# A nanobody against a DUF2642 domain from Aneurinibacillus

The target, a DUF2642 domain-containing protein from Aneurinibacillus: MMQYDKYIGKMIQLTYSDLDGELVCVVGHILYTLKNRAFVFETAEEGRQLIVYNRHVLDIKEVSTPPAFTAPEIAPDNFA

The starting nanobody: QVQLQESGGGLVQAGGSLRLSCTTSGLRGRIAIMSWFRQAPGEEREFVGAILVEFDEADYADSVKGRFTISRDNAKNTFYLQMNSLKTEDTAVYYCAAHVPSRGNPGEVTRYWGQGTQVTVSS

Folding the sequences together gives this model.
């Protein structure tokens, strides 16, 4: 049902137009979606969190390697 | 600085209802998203639902959809999680979290966590 729900749990490359109209390309993962309006994204580098509106997304593609989400390398679960 | 306080947790029988509250203080900016997470012992913290404040639009994890509802009281700076038709698998510590716009990059937010409130659903 959700436009980008299929990417939850996957590392993706996200390209979008930010609020200043600049093209931004980042790698990371979707934390959760808000229907067909927006999602919260966390960058792999530095763990920055972004609100991204669906209408601003230009491209999404899954990182070609299998999802690190299931890899034996376990990052500590922390709230930070 | 921003502080979040959950309340309303407790012991309830399966099939029952409970309403959690998340009260914000020390906040001078707008909250963009208020969200709820939960964590059962030995498990990872799990997304429950969130409300995009500007549009008053909420969405929920599939496991709680139709049973849980997020609402707010603008006058009290409080968000609520109404939990109905509770099941034993809903037992967890529930956390609210606020995403607040941060300076710098457009769309960047900082997430602040509450302290958590225990919900225990008995069969």

The site lay mainly on target strands. The binder's CDR1, CDR2 and framework gathered around target Y32, L34 and R37, while CDR3 paired backbone to backbone with target Q49 and I51. Residues are numbered sequentially along each chain, without an antibody scheme. All structures and changes in binding were computed, and none was confirmed by experiment. Each variant was compared with the parent sequence, the best design up to that point.

## 1. L52Y and P106E

Binder L52 lay against target L34 and R37, and P106 against target D18, L19 and D20. Once L52Y and P106E were made, the predicted interaction was severely undermined. No reliable binding arrangement emerged. Glutamate may have been repelled by the target aspartates, or tyrosine may have been too bulky.

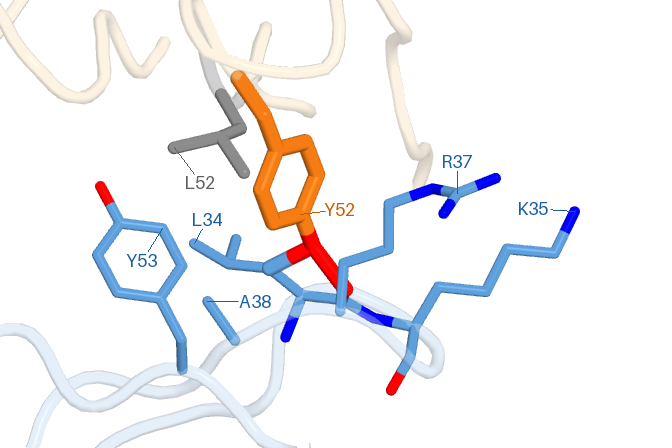
L52Y near target L34, R37 and Y53, with the old side chain gray, the new one orange and target residues blue. Only one of the repeated predictions is pictured each time, with dashes for its possible hydrogen bonds; the discussion ignores those that don't recur across predictions.

## 2. I33P and F55Y

Binder I33 touched target Y32, L34 and I51, while F55 touched target R37 and Y53. The I33P/F55Y variant was predicted to bind far worse. It could not be placed with confidence. Proline, which lacks a backbone NH, seemed likelier to disrupt the site than an added hydroxyl.

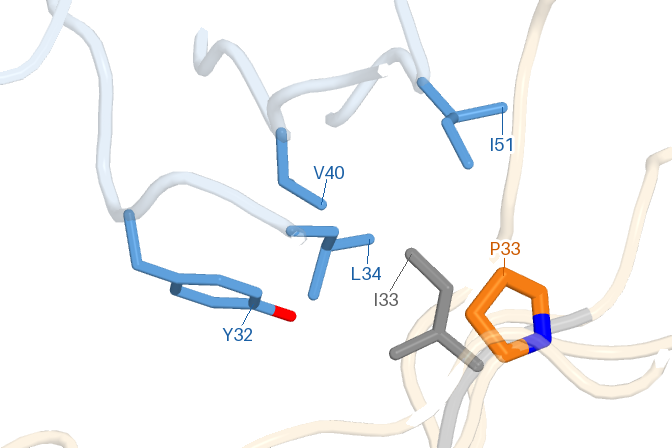
I33P near target Y32, L34 and I51.

## 3. L52F and E57Y

Binder L52 contacted target L34 and R37, and E57 formed a salt bridge with that arginine. On a computed assessment, L52F with E57Y seemed to hurt binding badly. F52 met target L34 and Y53, and Y57 met target L34, K35 and R37. The salt bridge vanished and binder F55 left the arginine, losses that the aromatic contacts apparently could not offset.

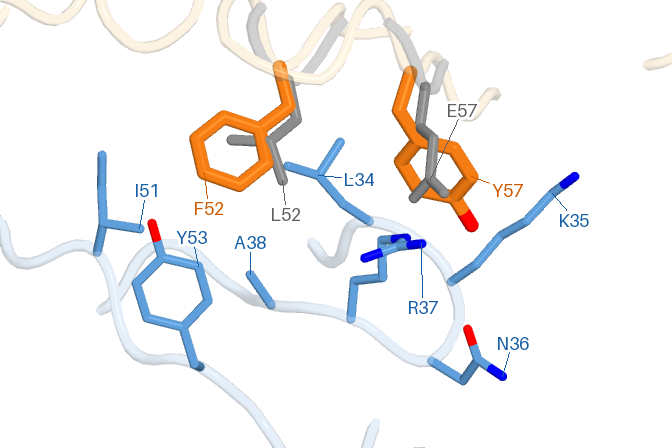
L52F and E57Y near target L34, K35, R37 and Y53.

## 4. S35R and G107S

Binder S35 grazed target Y32, and G107 shared a backbone hydrogen bond with target I51. The S35R/G107S variant was expected to bind much more weakly than the parent sequence. No dependable complex was found, perhaps because a long, charged arginine did not fit beside target Y32.

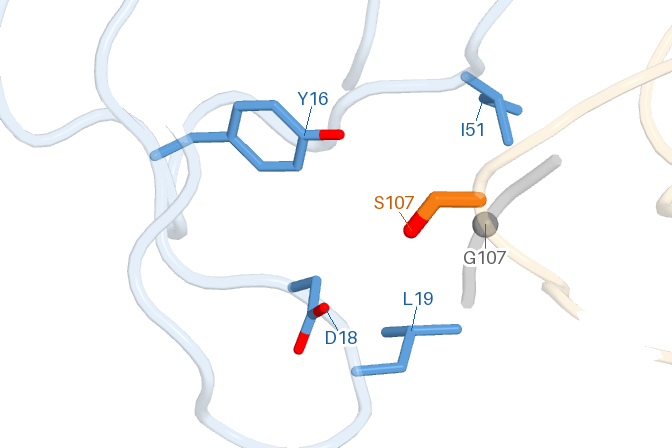
G107S near target Y16, D18, L19 and I51.

## 5. I33V and A58V

Binder I33 rested on target Y32, L34 and I51, whereas A58 only brushed target K35. Introducing I33V and A58V brought a predicted decline in binding. Both valines kept the same partners, so the contacts did not explain it, although the shorter V33 may have filled the hydrophobic patch less well.

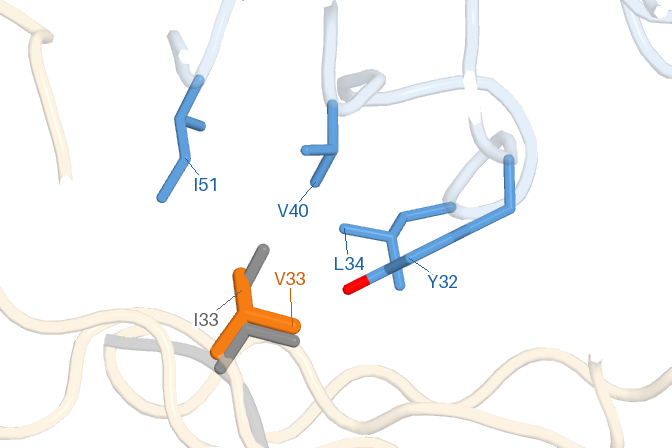
I33V near target Y32, L34 and I51.

## 6. F55D and P106M

Binder F55 lay on target R37 and Y53, and P106 on the target's D18–D20 stretch. With F55D and P106M in place, the predicted interaction stayed about as strong, and the parent sequence was retained. D55 formed a salt bridge with target R37. M106 touched target V24, and its backbone hydrogen-bonded to target Y16. These and new hydrogen bonds from binder E54, E57 and N105 may have balanced the lost packing.

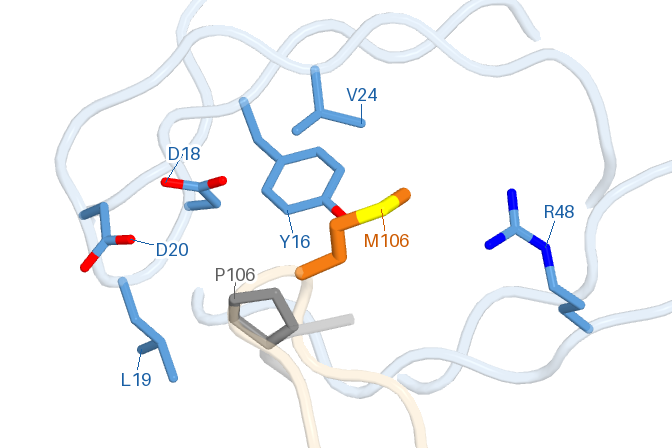
P106M near target Y16, D18, L19, D20 and V24.

## 7. G107F and R111N

Binder G107 paired with the backbone of target I51, and R111 leaned on target Q49. The G107F/R111N variant bound far worse in the prediction. F107 kept the pairing and reached target Y16, D18, L19 and H56, while N111 hydrogen-bonded to target Q49. Binder P106 lost target D18 and D20, suggesting that the ring displaced the loop, though either mutation could have been responsible.

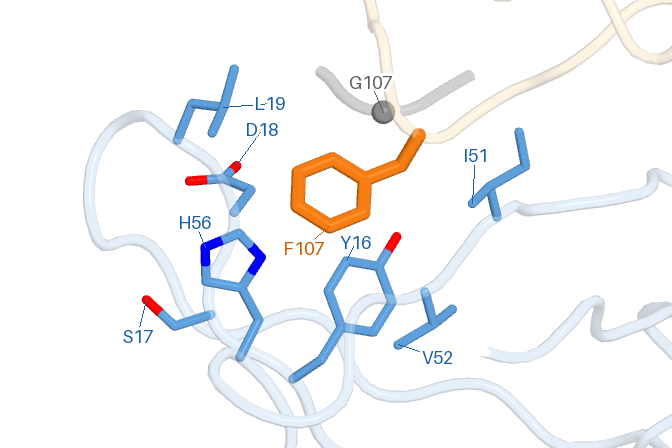
G107F near target Y16, D18, L19, I51 and H56.

## 8. E54Y and D59N

Binder E54 scarcely reached target Y53. D59 touched target L34 and K35 and hydrogen-bonded to the lysine's backbone. Modelling suggested that E54Y with D59N hurt binding greatly. Y54 found no stable partner, N59 shifted to target T33, and binder E108 lost its salt bridge with target R48. Removing acidic groups near target K35 and R37 may have weakened electrostatic attraction.

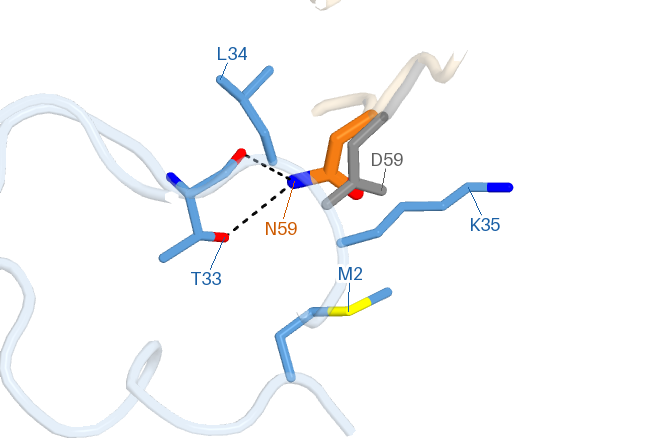
D59N near target T33, L34 and K35.

## 9. E54V and G107V

Binder E54 sat at the fringe of target Y53, and G107 was hydrogen-bonded to target I51. Much weaker binding was expected of the E54V/G107V variant. V54 made no lasting contact, and V107 kept only the backbone bond. Binder P106 lost target D18 and D20, and E108 no longer lay against target R48, possibly because the branched V107 strained the loop.

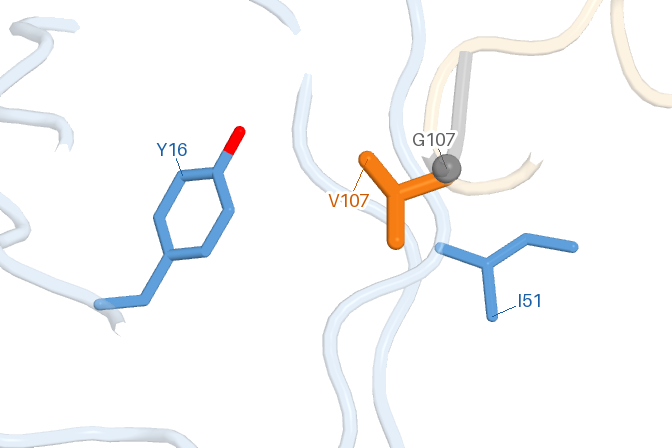
G107V near target Y16 and I51.

## 10. E108L and V109A

Binder E108 touched target L50 and formed a salt bridge with target R48. V109 paired with the backbone of target Q49 and touched Q49, L50 and I51. Introducing E108L and V109A gave no real shift in predicted binding, and the parent sequence stood. L108 still covered target R48 and L50, and A109 kept the backbone bond and the contact with target I51. Nonpolar packing may have compensated for the salt bridge.

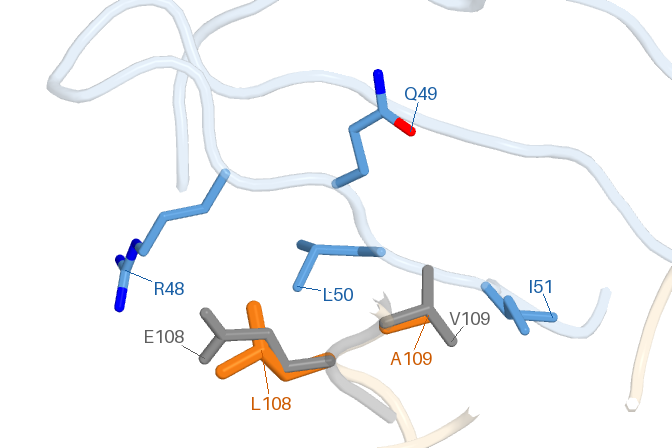
E108L and V109A near target R48, Q49, L50 and I51.

## 11. F55D and D59W

Binder F55 contacted target R37 and Y53, while D59 held the backbone of target K35. Once F55D and D59W were made, the computed interaction was drastically weakened. No trustworthy binding geometry remained. Because F55D had been tolerated in variant 6, suspicion fell on tryptophan, which replaced a small hydrogen-bond acceptor with a large ring.

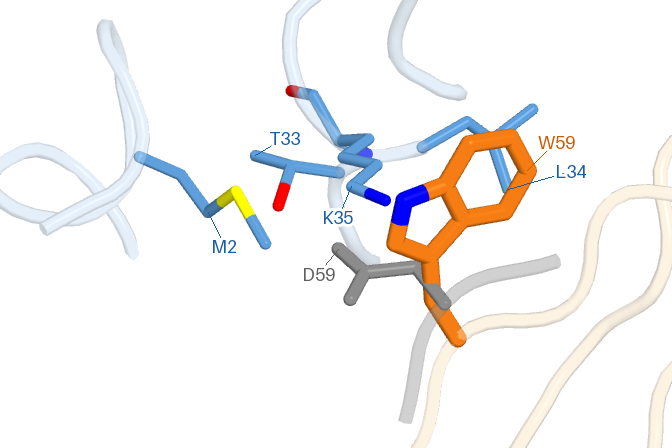
D59W near target T33, L34 and K35.

## 12. I33E and E108N

Binder I33 covered target Y32, L34 and I51, and E108 engaged target R48 and L50. The I33E/E108N variant was predicted to bind worse. E33 hydrogen-bonded to target Y32 but left L34 and I51, and N108 touched only target L50. Binder R111 gained a hydrogen bond to target Y32 as H99 lost its own. A charge probably suited this hydrophobic patch poorly.

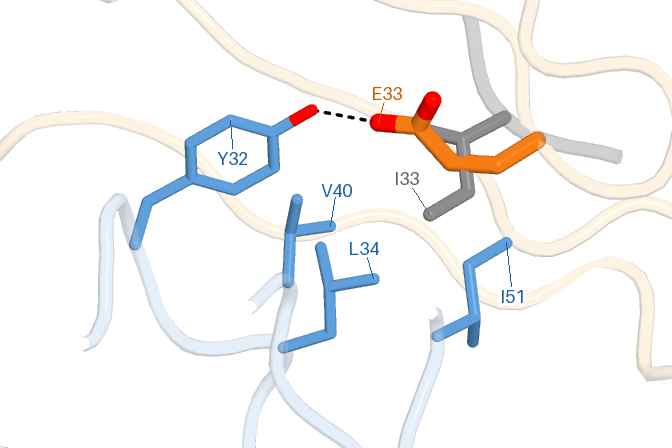
I33E near target Y32, L34 and I51.

## 13. S35A and G107S

Binder S35 lay just within reach of target Y32, and G107 paired with target I51. In the calculation, S35A with G107S appeared to hurt binding. The new residues kept those contacts, but binder P106 slipped from target D18 and D20, and E108 lost its packing against target R48. The milder decline than in variant 4, which differed only at binder position 35, suggested that arginine there had been damaging.

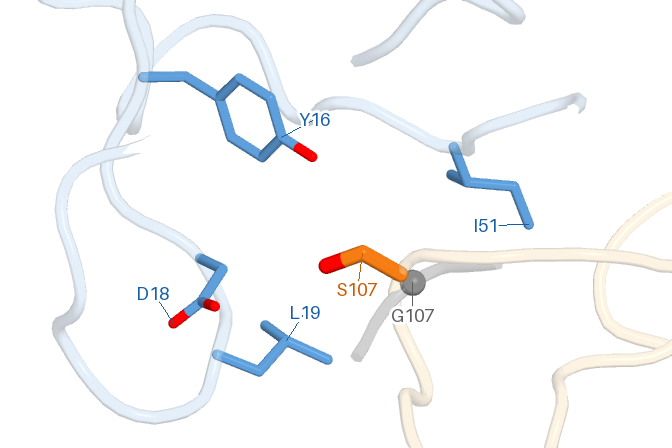
G107S near target Y16, D18, L19 and I51.

## 14. E108D and R111N

Binder E108 reached target R48 and L50, and R111 touched target Q49. The E108D/R111N variant was expected to bind far more weakly. D108 had no persistent partner, perhaps being too short. N111 hydrogen-bonded to target Q49, but binder H99 lost its bond there. R111N had also appeared in variant 7 and may have contributed to both declines.

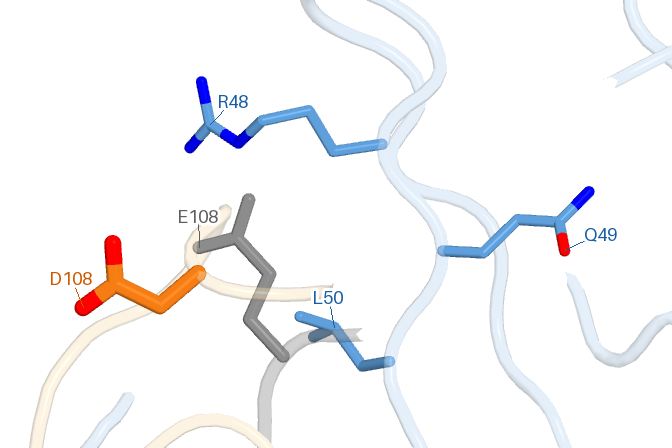
E108D near target R48, Q49 and L50.

## 15. F55Y and N105R

Binder F55 rested on target R37 and Y53, and N105 made only glancing contact with target R48. Introducing F55Y and N105R yielded a predicted improvement in binding, and this variant became the parent sequence. Y55 kept the same partners, while R105 lay against target L50, plausibly through its long aliphatic stem. Neither mutation could be credited alone, but the result pointed to I33P as the problem in variant 2.

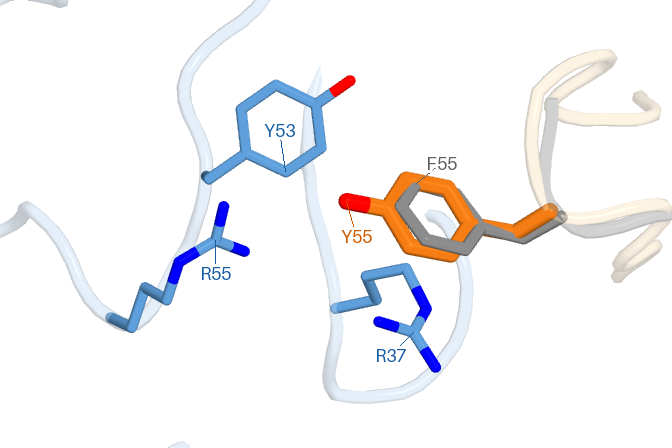
F55Y near target R37, Y53 and R55.

## 16. G107N and V109L

Binder G107 and V109 paired with the backbones of target I51 and Q49, respectively, and V109 also touched target Q49, L50 and I51. Once G107N and V109L were made, the predicted interaction was strengthened, and both were carried forward. The backbone pairing survived. N107 touched target Y16, D18 and L19 and added hydrogen bonds to the backbones of target L19 and I51. L109 lay on target L50 and I51, and binder R111 hydrogen-bonded to target Q49, although Y55 left target Y53. The N107 amide may have tied the loop down as serine, valine and phenylalanine had not, but its effect was not separated from that of leucine.

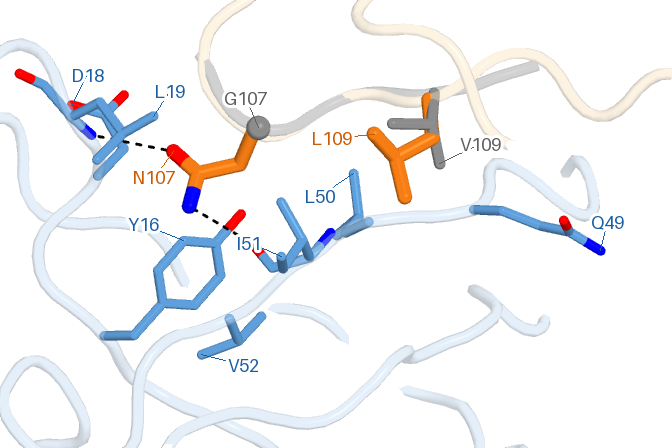
G107N and V109L near target Y16, D18, L19, Q49, L50 and I51.

## The best design and what the predictions favor

The best design carried F55Y, N105R, G107N and V109L, and was predicted to bind better than the start, with a confidently modelled interface.

Its sequence: QVQLQESGGGLVQAGGSLRLSCTTSGLRGRIAIMSWFRQAPGEEREFVGAILVEYDEADYADSVKGRFTISRDNAKNTFYLQMNSLKTEDTAVYYCAAHVPSRGRPNELTRYWGQGTQVTVSS

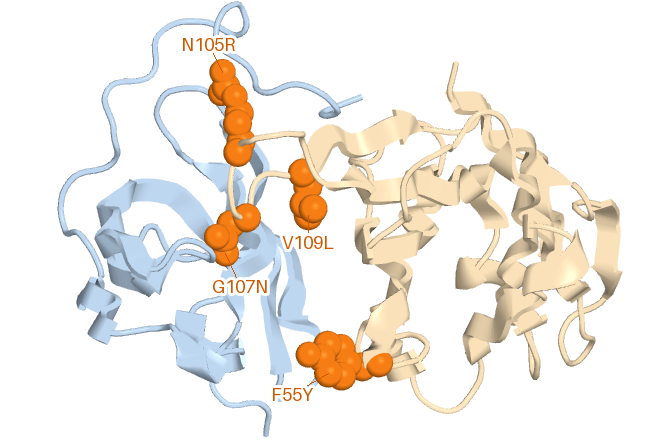
The whole final complex, with the target pale blue, the binder pale orange and side chains that differ from the start as orange spheres.

Since mutations came in pairs, preferences at single positions remain inferences. Around target Y32, L34 and I51, the predictions favor hydrophobic cover from binder I33, F37, F47, A50 and L52, with H99 hydrogen-bonding to target Y32 and Q49. Near target K35 and R37, they favor acidic binder residues at 57 and 59, and tyrosine at 55, where aspartate was also tolerated.

In CDR3, they favor backbone pairing with target Q49 and I51, supported by a hydrogen-bonding asparagine at binder 107, a nonpolar leucine at 109 and arginine at 111. Binder 108 appears to need enough reach to cover target R48 and L50, as glutamate and leucine did.

The predictions argue against proline, charge or a shorter side chain at binder 33, arginine at 35, aromatic rings at 52, 57 or 59, hydrophobic replacements at 54 or 107, and short polar residues at 108.